User: What surface does this 81-residue minibinder cover? Its target is a chemotaxis phosphatase CheX-like domain-containing protein from Pseudonocardiaceae.

Target: MTNDVSTAVEVDLDMIAEQVWSAFLNGGEEETVFADTDSGAGVELAASVAMVGAYEGHLVVSCSHKASRDVASVLFAMEPDEVTPDDVGDALGELANVLGGNVKSVLPSPSQLSLPRVSATAHERWPGTVEVCRTVVRWRDEPYVVTLLSGGPGGSHNAQEA

Starting binder: MLTIELRVKDPSGRTYLVRIELFPYKEELGIVRVRVKLYKIDEYGYLEYYGSRIIEVLLSEAVESAIEVALDIAEEAEAQQ

Here is the predicted structure of the unmutated complex.
């Protein structure tokens, strides 16, 4: 099988997310549970990486402020009181980078990942992109929305009428 | 947590601060988690955050690996400006 598109859309993203939470966030202590798309309410932050090359698009992970602090706390072995906004940005950015790297491995190659970008969801824009697939992962009773977008880098490719 | 800060200058004369932070990870394997933060230092000495990366490497390779990653961050950040 040179291309796994028939299994990739929903199942690969779920599998990738489960692997990432398990390996990256010291899984096994908390099981991830996949929720339907209606369970993604309450997201406040988004972290994304762009894919440029054979695949053009973005990998986006979104969550609440509380969820973002949980990620930072685990990643950096920090007490809750020690987590800063910079820690949160670094933690979510790296989560997006790891998710993006794993997703890139099953998409057309070669492609490069951008540095991650983290911002409030009200300020996120991905003009000219189309949602390819989406999953919602629940970890420590918080939802994380993981979305794969296709479309031109930085919105210069208006391949889709948004 | 161990923190190392390095001031570096690229060939074009731009000055950066590389902050290297080590966290526990897989101690039995000698592997640490490293957060690499890169800042550009302006002519007034103020820091402009350029980006960060987290890597997992052998402790003996942590500083060298962090510097390589910092250079990658610098190149990507300058290209995005």

Expert: The binder's sheet covers a hydrophobic patch at target L75 and F76, along with the acidic target residues D87, D90 and E94. Its helix rests against target L115. All structures and binding outcomes here are computed predictions, not experimental measurements.

User: Take the best binder so far as the parent sequence for each mutant. If we make the replacements Y50D, I73V and A77P, do we lose affinity?

Expert: Yes, predicted affinity falls. In the parent sequence, binder I73 packs against target L115, which binder Y50 and A77 only graze. The mutant has no reliable placement. Valine may cover the leucine less well, and proline may disrupt the helix.

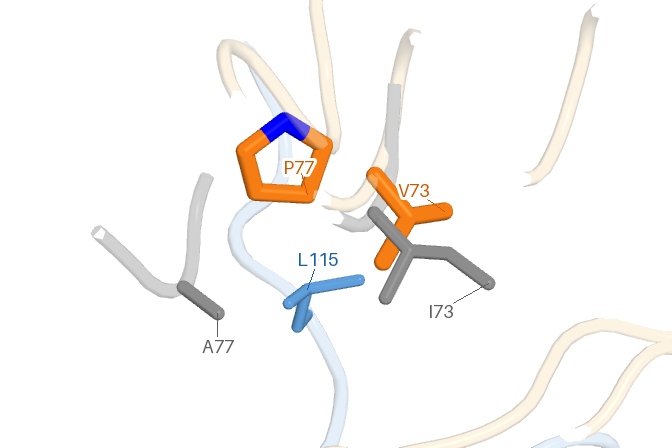
Binder A77P and I73V are overlaid on the parent pose near target L115, with old side chains gray, new ones orange and the target blue. Throughout, dashed lines are the polar contacts of just the one model drawn; a bond that most other predictions lack is treated as absent in the text.

User: Does binding get worse or better with R35K and A77V?

Expert: Worse, most likely. Binder R35 lies against target F76 and forms salt bridges with target D87 and D90, whereas binder A77 makes little contact. The new pose is uncertain, but lysine may be a poor substitute for arginine's broad, flat charged group.

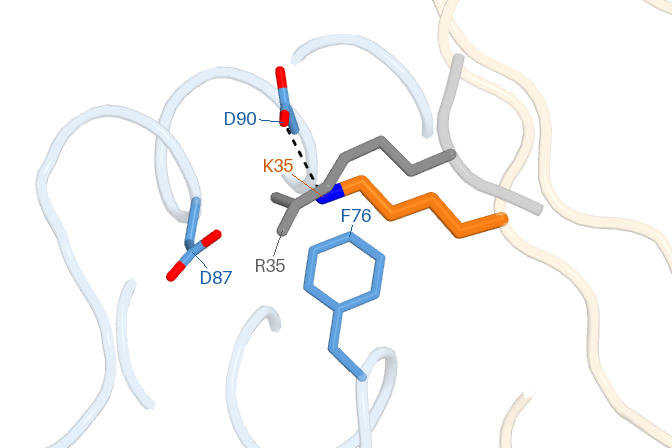
Binder R35K is shown with target F76, D87 and D90.

User: Is the binder worse than the parent sequence after F23I, I54M and A77F?

Expert: Yes, it is predicted to bind worse. Binder F23 and I54 both touch target F76, so reshaping them may spoil that fit, while binder F77 adds bulk near target L115. Without a dependable pose, the cause stays open.

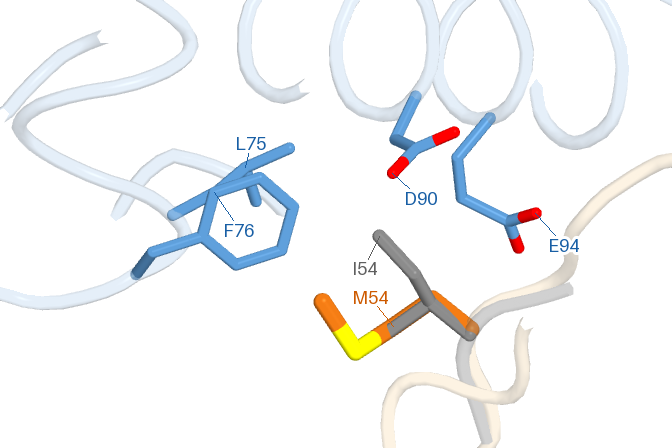
Binder I54M is overlaid on the parent pose beside target L75, F76, D90 and E94.

User: If we make R33E and Y49F, do we lose affinity?

Expert: Yes, computed affinity drops. Binder R33 hydrogen-bonds to the target backbone at F24 and L75, and binder Y49 to target D90. The mutant's position is unresolved, but neither new side chain can donate those bonds.

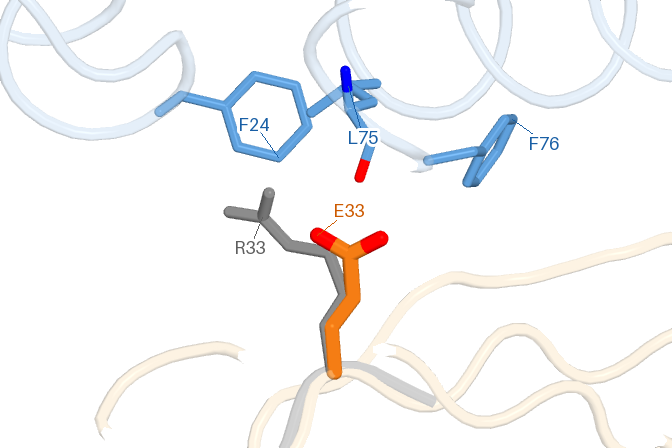
Binder R33E is overlaid on the parent pose near target F24, L75 and F76.

User: Is binding worse or better with R33N and K37N?

Expert: Worse, by prediction, with no settled pose. Asparagine may be too short to reach the target backbone as binder R33 does, and it lacks the charge that pairs binder K37 with target D90.

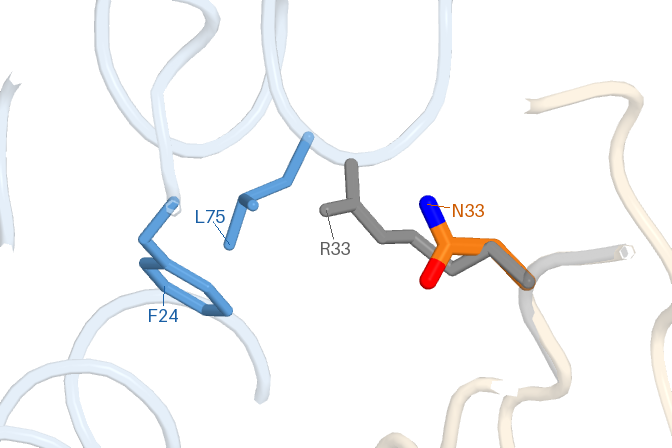
Binder R33N is overlaid on the parent pose near target F24 and L75.

User: Do F23Y and E76Q make a worse binder than the parent sequence?

Expert: No, it is predicted to bind far better, and becomes the parent sequence. Binder Y23 keeps the aromatic contact with target F76. Binder Q76 still touches target L115 and adds a hydrogen bond to the target L113 backbone, plausibly because its amide can donate one. Binder R33 loses its bond to target L75, and binder K37 its salt bridge to target D90. Either replacement could be behind the gain.

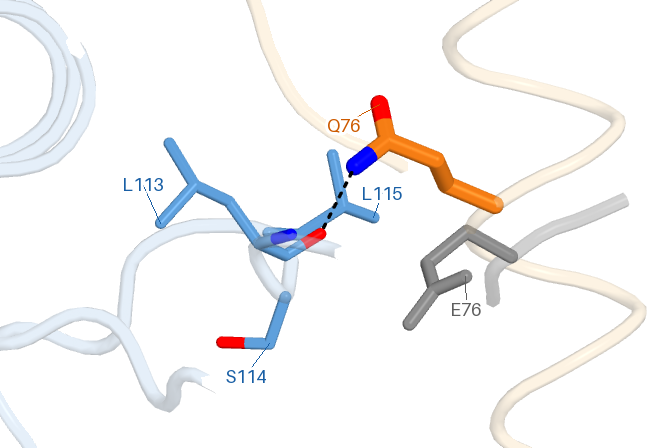
Binder E76Q is shown with target L113, S114 and L115.

User: If we make R33V, I54R and Q80F, do we lose affinity?

Expert: Yes, predicted affinity falls sharply. Binder R33 touches target L75, binder I54 sits against target L75, F76 and E94, and binder Q80 meets target S114 and L115. No trustworthy pose emerges, though a charge at binder 54 may suit the hydrophobic patch poorly.

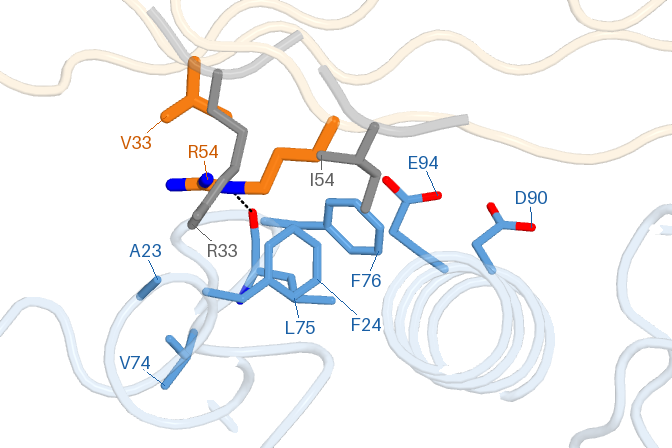
Binder I54R and R33V appear with target residues including F24, L75, F76 and E94.

User: Does binding get worse or better with K37M and Q76N?

Expert: Much worse, most likely. Binder K37 only grazes target D90, but binder Q76 bonds to the target L113 backbone. Asparagine, one carbon shorter, may not reach, although the uncertain pose cannot confirm this.

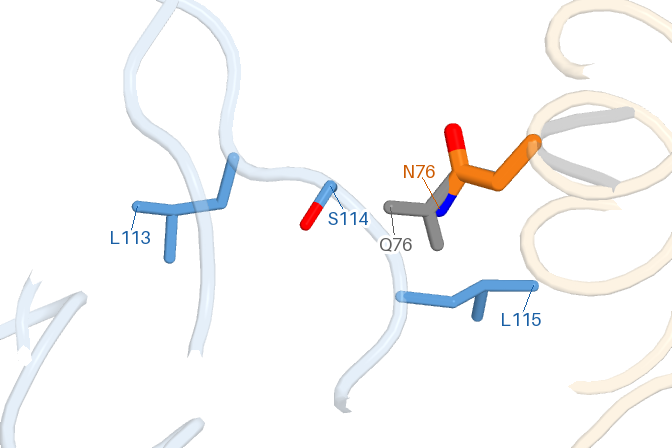
Binder Q76N is overlaid on the parent pose beside target L113, S114 and L115.

User: Is the mutant with Y25D and A77V worse than the parent sequence?

Expert: Yes, its modelled binding is far worse, and its placement is unclear. Binder Y25 only brushes target A23, as binder A77 does target L115, so the contacts don't explain the loss.

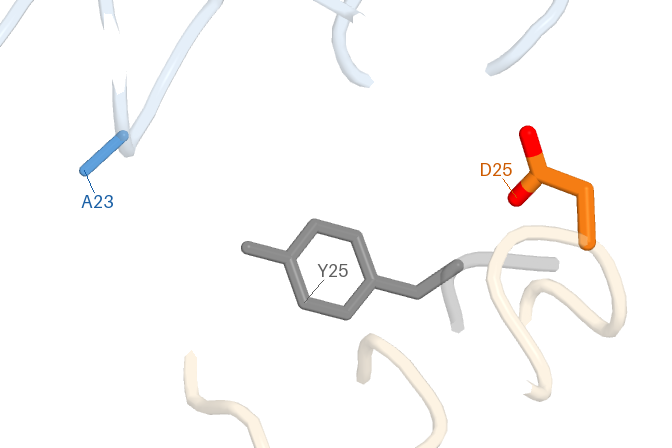
Binder Y25D is overlaid on the parent pose near target A23.

User: If we make Y23K, R35P and I54A, do we lose affinity?

Expert: Yes, expected affinity falls steeply, leaving no convincing pose. All three original side chains touch target F76, and binder R35 also pairs with target D87 and D90. The replacements probably strip much of this away, and proline may distort the strand.

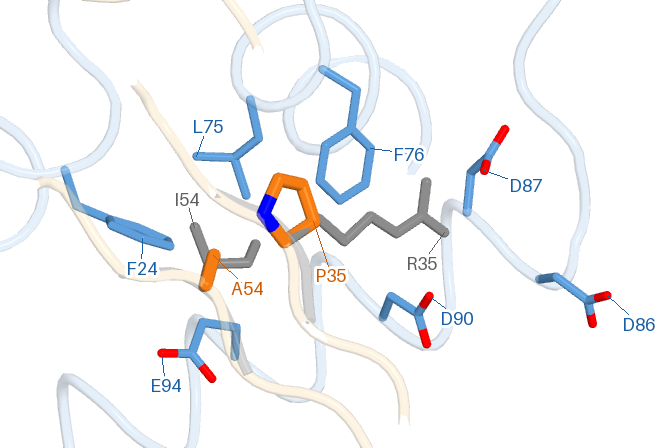
Binder I54A and R35P are overlaid on the parent pose near target L75, F76, D87, D90 and E94.

User: Is binding worse or better with Y49K and Q80E?

Expert: Far better, by prediction, so this becomes the parent sequence. Binder K49 trades tyrosine's hydrogen bond to target D90 for salt bridges with target D86 and D90, and binder R35 and K37 now pair with D86 too. Binder E80 stays against target S114 and L115 and gains a bond to the L115 backbone. Lysine suits the acidic cluster and glutamate can accept a backbone hydrogen bond, so both may contribute.

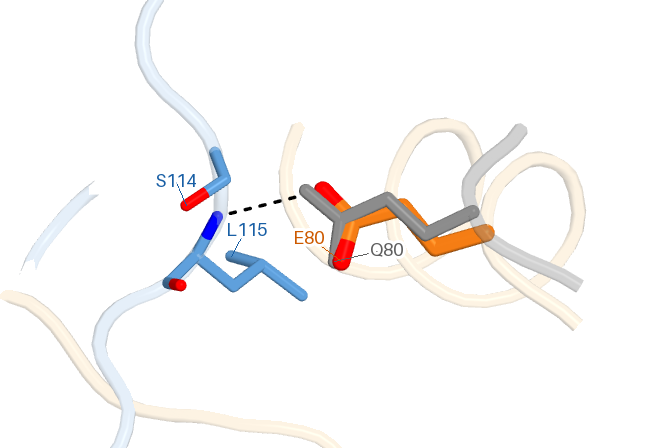
Binder Q80E is shown with target S114 and L115.

User: Is the binder worse than the parent sequence after Y46D, K49Y and S52M?

Expert: Yes, it is predicted to bind far worse. Binder 49 reverts from salt bridges to a hydrogen bond with target D90, and binder M52 touches D90 without serine's hydrogen bond. Binder R35 and K37 lose their bridges to target D86, with K37 switching to D90. Binder 46 makes no stable contact either way. Reduced charge pairing is a plausible cause.

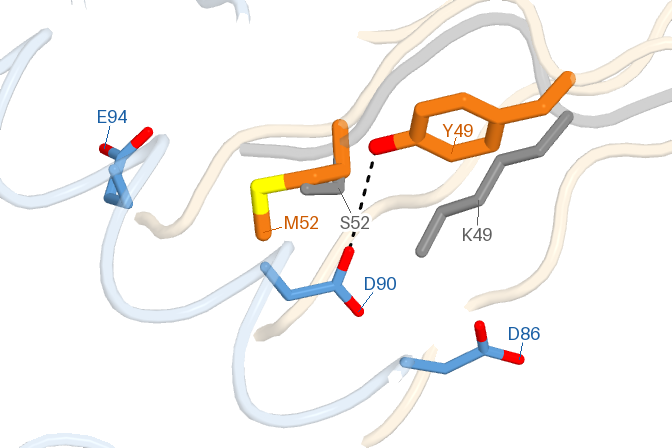
Binder S52M and K49Y appear with target D86, D90 and E94.

User: If we make Y23E, Q76N and E80Q, do we lose affinity?

Expert: Yes, computed affinity falls greatly, and the pose is unreliable. Binder 23 loses the ring that meets target F76, while the helix replacements may disturb the backbone bonds to target L113 and L115.

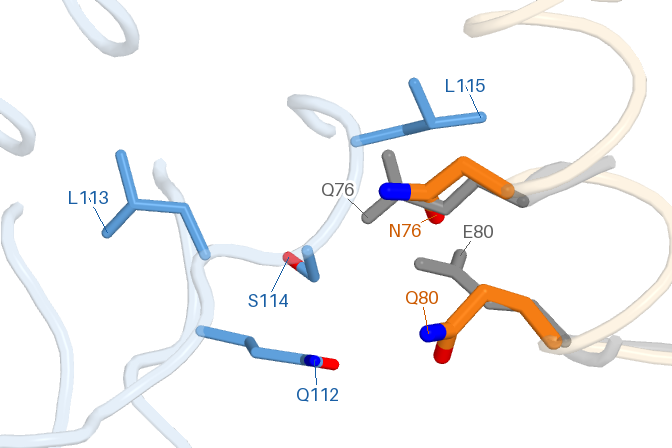
Binder Q76N and E80Q appear with target Q112, L113, S114 and L115.

User: Does binding get worse or better with R35N and R53N?

Expert: Much worse, most likely. Binder N35 still touches target F76 and hydrogen-bonds to target D90, but arginine's salt bridges to target D86, D87 and D90 vanish. Binder 53 loses its bridge to target E94 and now only skims E94 and N97. Binder K37 gains a bridge to D90, apparently too little to offset the lost positive charge.

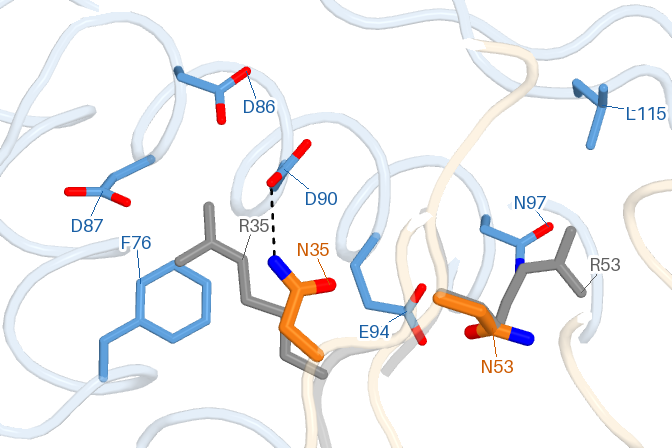
Binder R35N and R53N appear with target residues including F76, D86, D87, D90 and E94.

User: Do P24W and E80F make a worse binder than the parent sequence?

Expert: Yes, modelled binding is worse. Binder P24 rests on target A77, whereas tryptophan finds no lasting contact. Binder F80 keeps target S114 but loses the packing and backbone bond at target L115. A new bond from binder Y23 to the target L75 backbone does not seem to compensate.

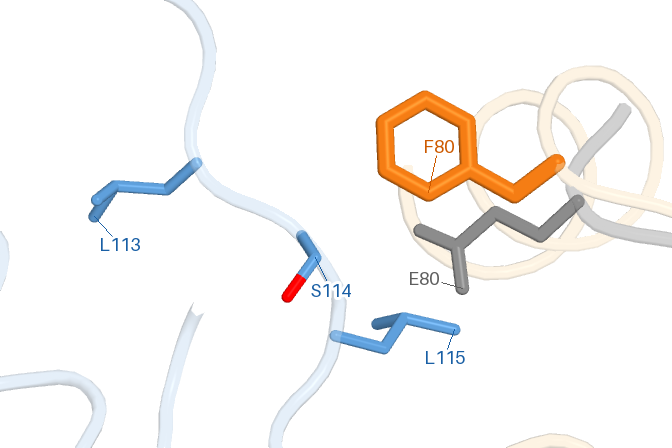
Binder E80F is shown with target L113, S114 and L115.

User: If we pair E80F with E56Q, do we lose affinity?

Expert: No, predicted affinity is about the same, and the parent sequence stays. Binder 56 loses only a glancing contact with target F24. Binder F80 again gives up target L115, this time touching target S114 and A159. This hints that P24W contributes to the previous loss, though the phenylalanine's contacts also differ.

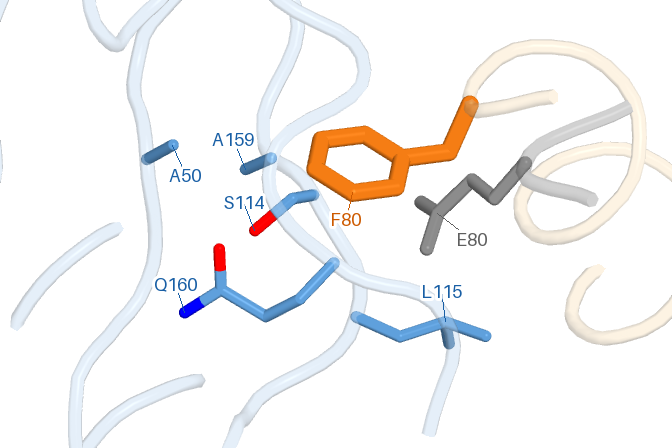
Binder E80F appears with target residues including S114, L115 and A159.

User: Is binding worse or better with R35K and E80V?

Expert: Far worse, by prediction, with no credible pose. Valine cannot make binder E80's side-chain bond to the target L115 backbone. Lysine keeps binder R35's charge but may not span target F76, D86, D87 and D90. Both mutants carrying R35K fare worse, though neither isolates it.

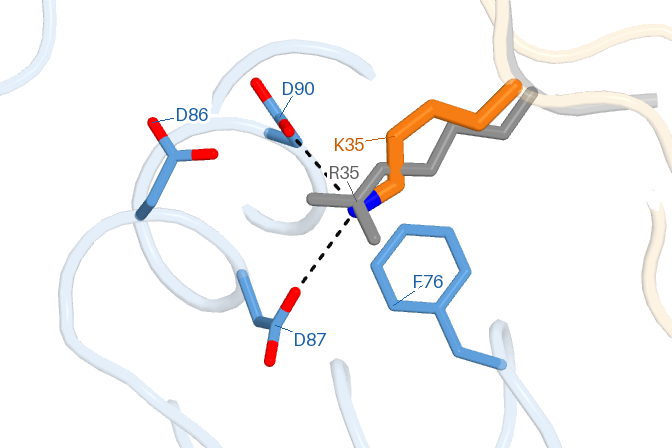
Binder R35K is shown with target F76, D86, D87 and D90.

User: Is the binder worse than the parent sequence after T15D, S52A and A66G?

Expert: No, it is predicted to bind better, and these replacements are kept. Binder A52 stays against target D90 without serine's hydrogen bond, and binder positions 15 and 66 have no consistent target contact before or after. The contacts don't account for the gain.

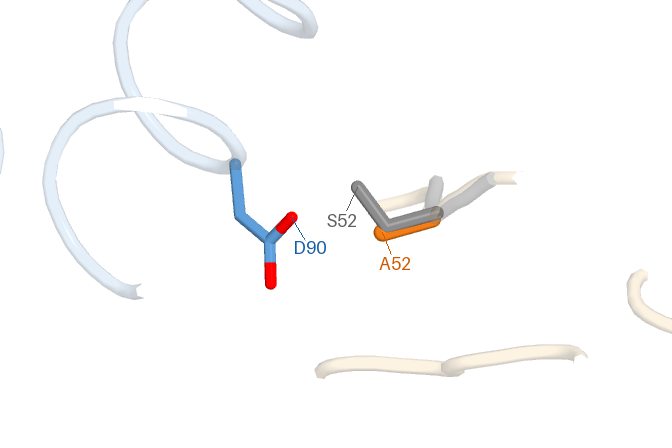
Binder S52A is shown with target D90.

User: Which design comes out best overall?

Expert: The one carrying T15D, F23Y, Y49K, S52A, A66G, E76Q and Q80E. It has a confidently modelled interface and is predicted to bind far better than the start.

Its sequence is: MLTIELRVKDPSGRDYLVRIELYPYKEELGIVRVRVKLYKIDEYGYLEKYGARIIEVLLSEAVESGIEVALDIAEQAEAEQ

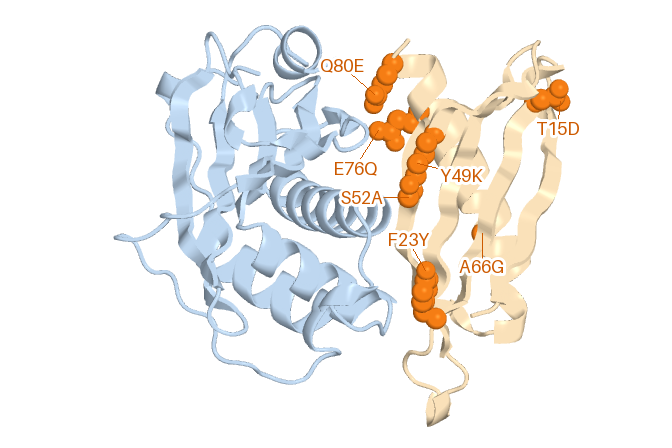
The whole complex shows the target in pale blue and the binder in pale orange, with side chains changed from the start as orange spheres.

User: What does this target want from a binder?

Expert: The predictions favor a positively charged sheet facing target D86, D87 and D90, with arginine at binder 35 and lysines at 37 and 49. Beside it, they favor an aromatic ring at binder 23 and isoleucine at 54 against target F76, binder R33 reaching across target L75 to the F24 backbone, and binder P24 on target A77. A small side chain suffices at binder 52.

On the helix, they favor side chains long enough to lie on target L115 and hydrogen-bond to the target backbone: glutamine at binder 76 and glutamate at 80, although phenylalanine at 80 is tolerated in one combination.

They disfavor mutants that remove the sheet's positive charges, swap binder R35 for lysine, shorten binder Q76, disturb the packing on target F76, or put proline in a strand or helix. Because the replacements come in groups, each single-position preference remains an inference.